Client: My target is a helix-turn-helix protein with this sequence: MDYDKPLTKKQCELFAFMLKQKRIVNKVTLKELGSKLGYSIATISNWENLKSAPDLYNVEDVATYFNLPLNVFIGEG

The starting binder is a nanobody: QLQLVESGGGLVQAGGSMRLSCAASRNIGNFAVGWHRQAPGKQRELVAKIFRTNLLYADSVKGRFTISRDNTKNTVYLQMNSLKVEDTAVYYCAALDDPLNRRYWGQGTQVTVSS

Backbone model:
């Protein structure tokens, strides 16, 4: 419920950039990340290419995977 | 339609243990299932997530909490050991059906850890 609000365009762009950066730096494939979190390769790829908007639960999953705070991925709220 | 019902919450002394259950109305073997918690005045946070054999934990609970699944009972568990006062929160179970990007939530169960 609290996490149902859409992210802004700026937040989606930051998330896409940071997700790809952290994934590449840590040598994590789309398949590996998706298998851990319960997302398809297509789902993650669409976030990275700005073809779909994540919700805050998606961002939280990714942030937890990398053990980083949410603001790394979407900025201060 | 999928319904989730949490149970097992209550009052426990610090250092104690508690097991939460999330019972689903149908098979959830292909769902990623997570436990979230929200303490008073705080933002809801992911605690643990299970997808097939893959497990993910928030850093604050690693080594103390264990998420598990019994697909024959359509139930996901959260075993919480070495409980701390800061673990006090309402705990919510959530299931994600990724192809449909659909999330299902339980009603929550209160966990109160007293010192």
């Amino acid at each position: 419920m609290d996490y149902d609000k859409p992210l802004t365009k700026k937040q989606c762009e930051l998330f896409a950039f940071m997700l790809k950066q952290k994934r590449i730096v840590n040598k994590v494939t789309l398949k590996e990340l998706g298998s851990k979190l319960g997302y398809s390769i297509a789902t993650i790829s669409n976030w990275e290419n700005l073809k779909s908007a994540p919700d805050l639960y998606n961002v939280e999953d990714v942030a937890t995977y990398f053990n980083l705070p949410l603001n790394v991925f979407i900025g201060e709220g | 339609q999928l319904q989730l019902v949490e149970s097992g919450g209550g009052l426990v002394q610090a250092g104690g243990s508690m097991r939460l259950s999330c019972a689903a109305s149908r098979n959830i073997g292909n769902f990623a299932v997570g436990w979230h918690r929200q303490a008073p005045g705080k933002q809801r946070e992911l605690v643990a997530k299970i997808f097939r054999t893959n497990l993910l934990y928030a850093d604050s609970v690693k080594g103390r909490f264990t998420i598990s699944r019994d697909n024959t009972k359509n139930t996901v568990y959260l075993q919480m050991n070495s409980l701390k006062v800061e673990d006090t929160a309402v705990y919510y179970c959530a299931a994600l059906d990724d192809p449909l990007n659909r999330r299902y939530w339980g009603q929550g169960t209160q966990v109160t850890v007293s010192s």

Where do they meet?

Consultant: The structures and binding effects discussed here are all computed, not measured. Numbering runs sequentially along each chain, without an antibody scheme.

The site has two main parts. Along the target's Gly34 to Thr43, the binder's CDR2 loop hydrogen-bonds to exposed backbone, while CDR3 meets Tyr39, Ser40 and Thr43. The largely helical stretch from the target's Asp55 to Asn67 offers acidic side chains and tyrosines to both loops and the framework. The framework also reaches the target's N-terminus.

Client: Round one changes the binder's Lys49 to Tyr. What happens?

Consultant: Lys49, in CDR2, hydrogen-bonds to the backbone of target Leu37 and forms a salt bridge with target Asp61. Tyrosine is predicted to impair binding severely. No reliable pose emerges, perhaps because the large, rigid ring cannot fit where flexible lysine does.

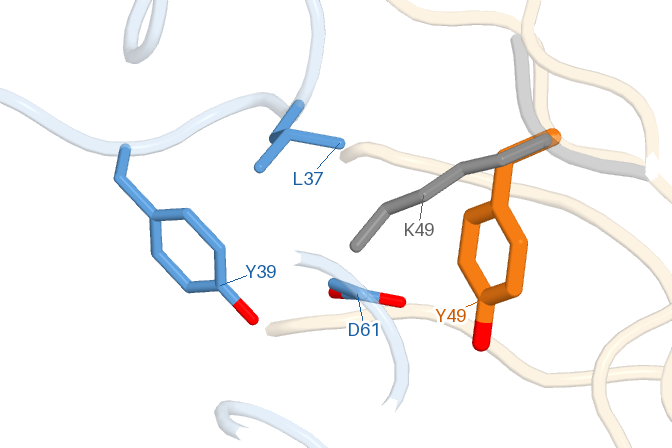
Lys49 to Tyr, overlaid on the earlier pose, with the old side chain gray, the new one orange, and target Leu37, Tyr39 and Asp61 blue. Dashes in these pictures mark polar contacts in a single prediction; the description keeps to bonds found in a majority of the models.

Client: What about Leu56 to Ala in round two?

Consultant: This CDR2 leucine rests against the target's Lys36, Thr64 and Tyr65. The change is expected to hurt badly, leaving the binder with no dependable placement. A methyl group is probably too small to bridge the two parts of the site.

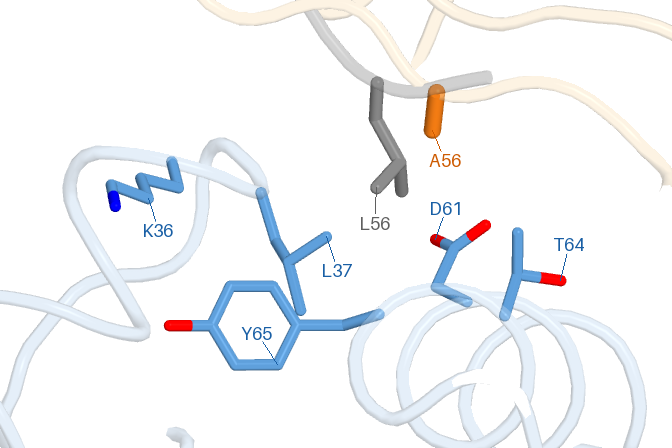
Leu56 to Ala, beside target Lys36, Thr64 and Tyr65.

Client: Round three takes Asn54 to Thr.

Consultant: Asn54, also in CDR2, hydrogen-bonds to the backbone of target Ser35 and lies against Ser35 and Lys36. Threonine is predicted to be harmful. It keeps the packing but loses the hydrogen bond, likely because its hydroxyl has less reach than the amide. Binder Lys49 also stops packing against target Asp61.

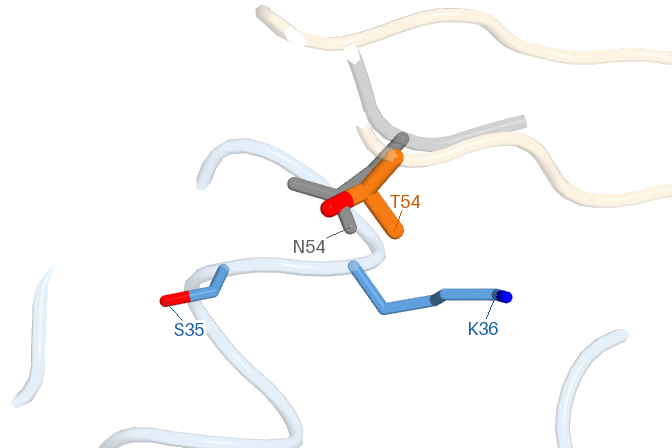
Asn54 to Thr, with target Ser35 and Lys36.

Client: And Asn54 to Leu, in round four?

Consultant: The baseline, our best design so far, is still the starting one, with Asn54 bonded to target Ser35. Leucine is predicted to impair binding greatly, and no convincing complex forms. Though similar in size, its side chain cannot hydrogen-bond, which may leave a polar backbone group covered but unpaired.

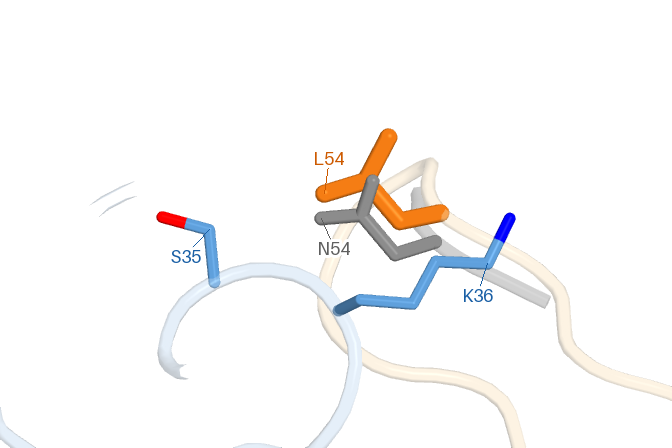
Asn54 to Leu, with target Ser35 and Lys36.

Client: Round five combines Ala32 to Tyr, Phe51 to Tyr, Leu55 to Trp and Asp98 to Trp.

Consultant: Ala32 in CDR1 grazes target Leu37 and Gly38. In CDR2, Phe51 covers target Ser35 and Gly38, and Leu55's backbone bonds to target Lys36. Asp98 in CDR3 touches target Tyr39 and hydrogen-bonds to Ser40 and Thr43. The set is expected to hurt severely. There is no trustworthy pose; added bulk and lost aspartate bonds are plausible causes, but no single change can be blamed.

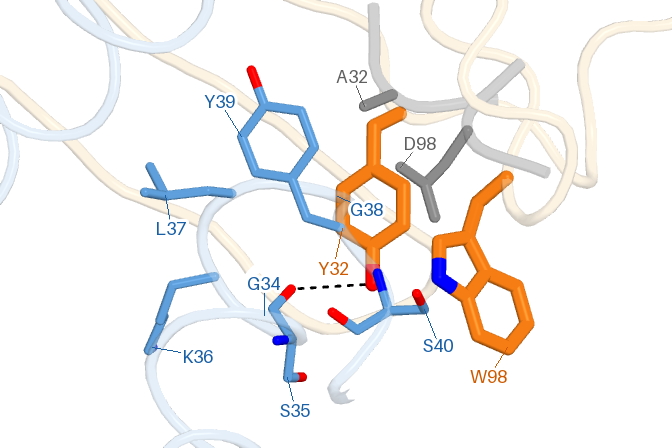
Asp98 to Trp and Ala32 to Tyr, along target Gly34 to Ser40.

Client: Round six pairs Asn54 to Val with Leu56 to His.

Consultant: Asn54 holds the backbone of target Ser35, while Leu56 sits among target Lys36, Thr64 and Tyr65. The pair is predicted to be very harmful, giving no settled pose. Removing a hydrogen-bonding group and making a greasy contact polar could both contribute.

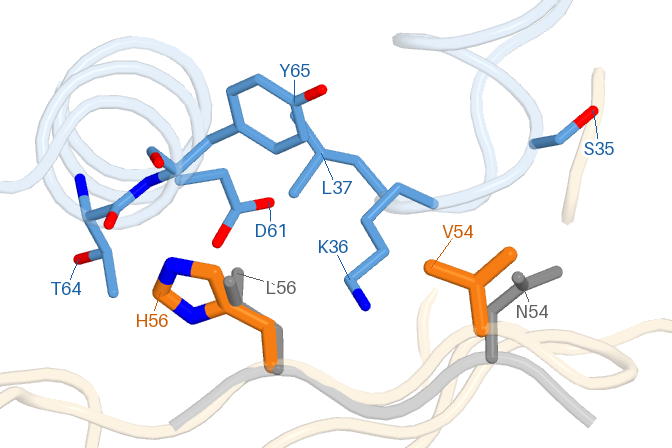
Leu56 to His and Asn54 to Val, overlaid on the earlier pose near target Ser35, Lys36, Thor64 and Tyr65.

Client: Round seven changes Lys49 to His.

Consultant: The lysine links the backbone of target Leu37 with target Asp61. Histidine is predicted to improve binding, and it enters the baseline. It keeps the backbone bond and packs against Leu37, which binder Phe51 now touches too. Its compact ring may fit where tyrosine's does not, while binder Arg103 takes over the salt bridge to Asp61. The gain comes despite some lost CDR2 contacts with target Ser35 and Lys36.

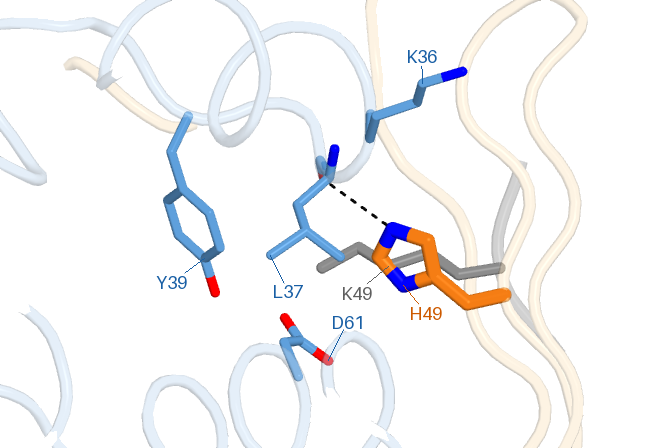
Lys49 to His, among target Lys36, Leu37, Tyr39 and Asp61.

Client: Round eight has Thr53 to Val and Leu100 to Ala.

Consultant: Neither Thr53 in CDR2 nor Leu100 in CDR3 touches the target consistently. The changes are predicted to be harmless but bring no gain, probably because the replacements make no lasting contact either. The baseline stays.

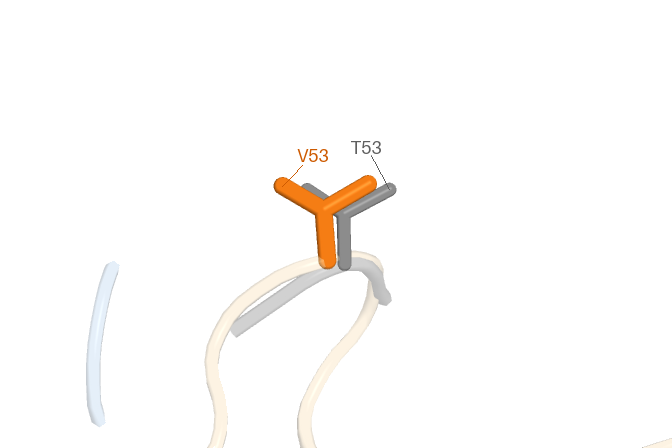
Thr53 to Val, with no target residue near enough to show.

Client: How does Asn30 to Ser fare in round nine?

Consultant: Asn30, in CDR1, has no regular partner on the target. Serine is expected neither to help nor to hurt, and is not kept. It finds no partner either, and binder His36 loses contact with target Tyr57 at no evident cost.

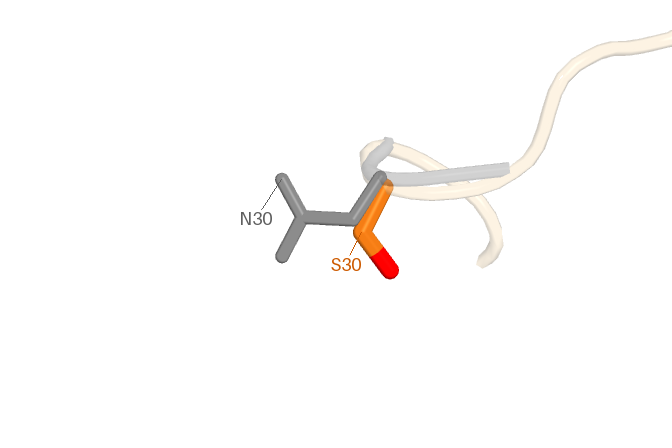
Asn30 to Ser, with no target residue in range.

Client: Round ten brings Phe51 to Leu, Asn54 to Thr, Ala58 to Gln and Asn101 to Ser.

Consultant: Phe51 now spans target Ser35 through Gly38, and Asn54 bonds to Ser35. Ala58 in CDR2 brushes target Thr64, and Asn101 in CDR3 hydrogen-bonds to target Asn58. Together the changes are predicted to impair binding sharply, with no credible pose. Thr54 is unfavorable alone, and losing the broad phenyl ring may add to that, but the shares cannot be separated.

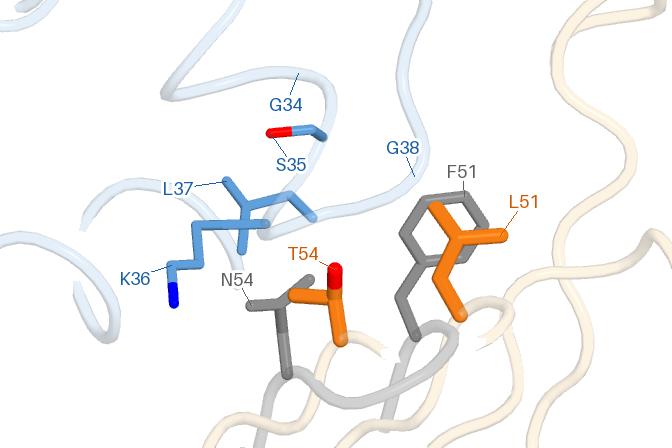
Phe51 to Leu and Asn54 to Thr, along target Gly34 to Gly38.

Client: Round eleven brings Ala32 to Ser, Leu96 to Tyr, Pro99 to Gly and Leu100 to Ala.

Consultant: Ala32 skims target Leu37 and Gly38. In CDR3, Leu96 leans on target Tyr39, while Pro99 and Leu100 make no lasting contact. This set is expected to help, and all four changes join the baseline. Tyr96 still meets Tyr39, Ser32 only grazes Leu37, and the other two stay unengaged. Binder Leu56 gains target Leu37, and binder Arg103 trades target Asp61 and Tyr39 for Asp55. Aromatic packing or a more flexible loop might be responsible, but neither is isolated.

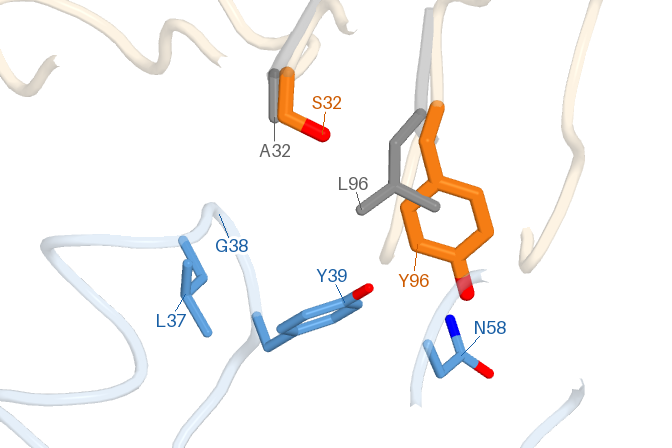
Leu96 to Tyr and Ala32 to Ser, near target Leu37, Gly38, Tyr39 and Asn58.

Client: Round twelve takes Ser32 to Thr.

Consultant: Ser32 has only glancing contact with target Leu37. The change is predicted to impair binding. Thr32 gains a hydrogen bond to Leu37's backbone, but binder His49 loses its own and bonds to target Asp61 instead. The two binder residues may compete, so the new bond could displace a more useful one.

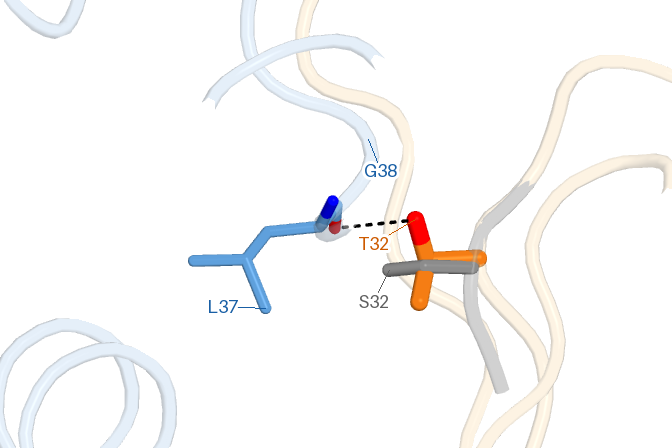
Ser32 to Thr, beside target Leu37 and Gly38.

Client: Round thirteen tries Asn30 to Ser on the current baseline.

Consultant: Asn30 still lacks a stable target contact. The change is predicted to leave binding about the same, and is not carried forward. Serine also stays unengaged, and shifts elsewhere, such as binder Leu56 trading target Leu37 for Thr64, seem to matter little overall.

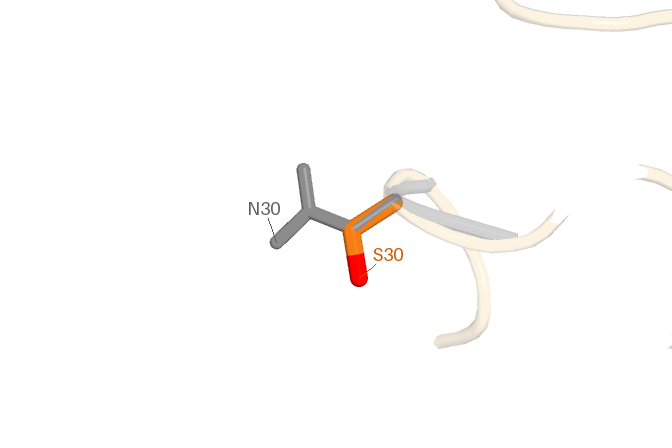
Asn30 to Ser, with no target residue close enough to draw.

Client: What does Leu56 to Tyr do in round fourteen?

Consultant: Here Leu56 nestles against target Leu37 and Tyr65. Tyrosine is predicted to be highly harmful, and no reliable arrangement results. Since alanine also fares badly, the spot seems to suit a medium-sized nonpolar side chain.

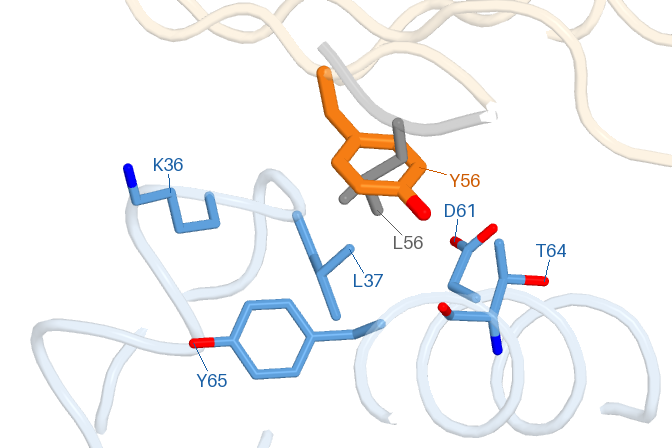
Leu56 to Tyr, near target Leu37, Thr64 and Tyr65.

Client: Round fifteen changes the binder's Tyr57 to Asn and Asn101 to Ser.

Consultant: Binder Tyr57, in CDR2, just brushes target Thr64, and Asn101 by now has no consistent contact. The pair is predicted to be helpful, so both enter the baseline. Asn57 remains marginal, Ser101 finds no partner, and binder Leu56 loses target Leu37. These contacts do not explain the gain.

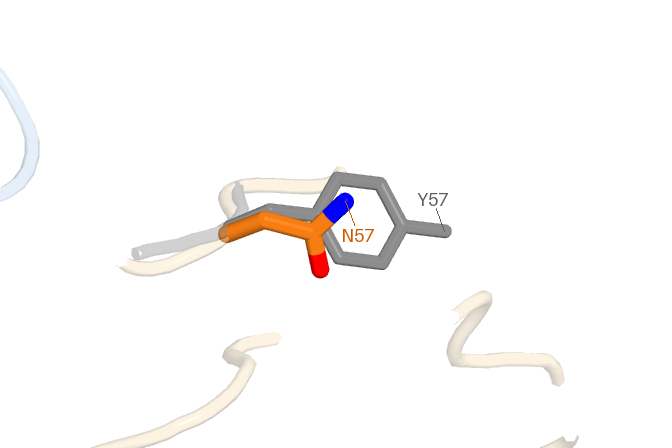
Binder Tyr57 to Asn, with no target residue in drawing range.

Client: Round sixteen takes Asn57 back to Tyr.

Consultant: Asn57 hardly reaches target Thor64. The reversal is expected to make no real difference, so the baseline keeps asparagine. Tyrosine's contact is equally faint. This suggests that Ser101 accounts for more of the previous gain.

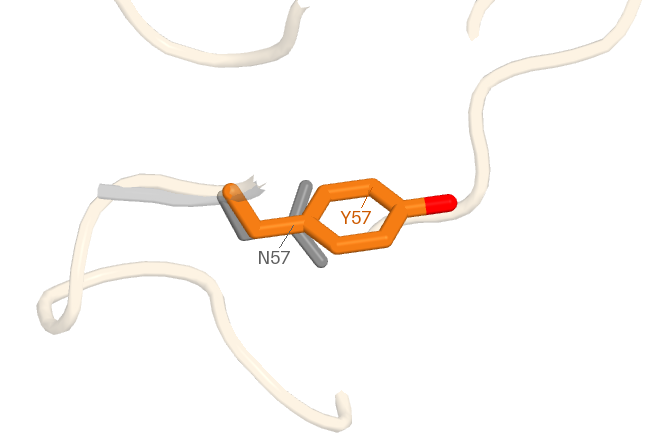
Binder Asn57 to Tyr, with no target residue near enough to appear.

Client: Round seventeen combines Phe51 to Gln, Asn54 to Gln, Tyr96 to Asn and Arg103 to Val.

Consultant: Phe51 and Asn54 hold the target's Ser35 to Gly38 stretch, and Tyr96 meets target Tyr39. Arg103, in CDR3, pairs with target Asp55 and lies against target Tyr57. The combination is expected to hurt greatly. It yields no dependable pose, plausibly because two rings and a salt bridge go at once.

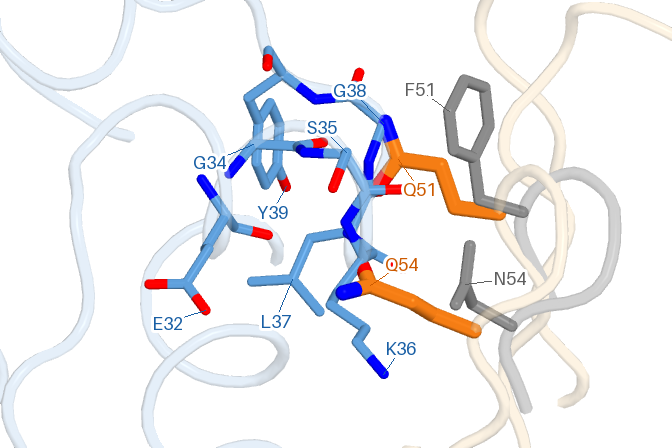
Phe51 to Gln and Asn54 to Gln, overlaid on the earlier pose near target Gly34 to Tyr39.

Client: Which design comes out best?

Consultant: The one from round fifteen, predicted to bind far better than the start. It carries Ala32 to Ser, Lys49 to His, Tyr57 to Asn, Leu96 to Tyr, Pro99 to Gly, Leu100 to Ala and Asn101 to Ser.

Its sequence is: QLQLVESGGGLVQAGGSMRLSCAASRNIGNFSVGWHRQAPGKQRELVAHIFRTNLLNADSVKGRFTISRDNTKNTVYLQMNSLKVEDTAVYYCAAYDDGASRRYWGQGTQVTVSS

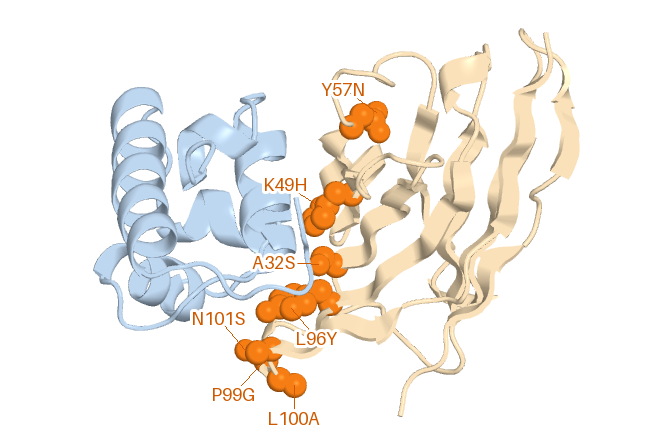
The whole final complex, with the target pale blue, the binder pale orange, and side chains that differ from the start as orange spheres.

Client: So what does this target want from a binder?

Consultant: The predictions favor a closely fitted CDR2. That means histidine at binder position 49, bonding to the backbone of target Leu37; asparagine at 54, reaching the backbone of target Ser35; and leucine at 56, against target Thr64 and Tyr65. Single changes support all three.

The modelled interface also uses aromatic binder residues, Phe51 over target Ser35 to Gly38 and Tyr96 against target Tyr39. Binder Asp98 hydrogen-bonds to target Ser40 and Thr43, and binder Arg103 offers a positive charge to target Asp55. These four change only in groups, so their requirements are less certain. The framework contacts are never varied: binder His36 and Trp105 meet target Tyr57, binder Leu46 meets target Glu60 and Thr64, and binder Gln43 and Arg44 hold the target's N-terminus.

The predictions tolerate the swaps tried at binder positions 30, 53, 57 and 100. They disfavor tyrosine at 49, a much smaller or larger residue at 56, replacing Asn54, and threonine at 32, whose extra hydrogen bond appears to cost an existing one.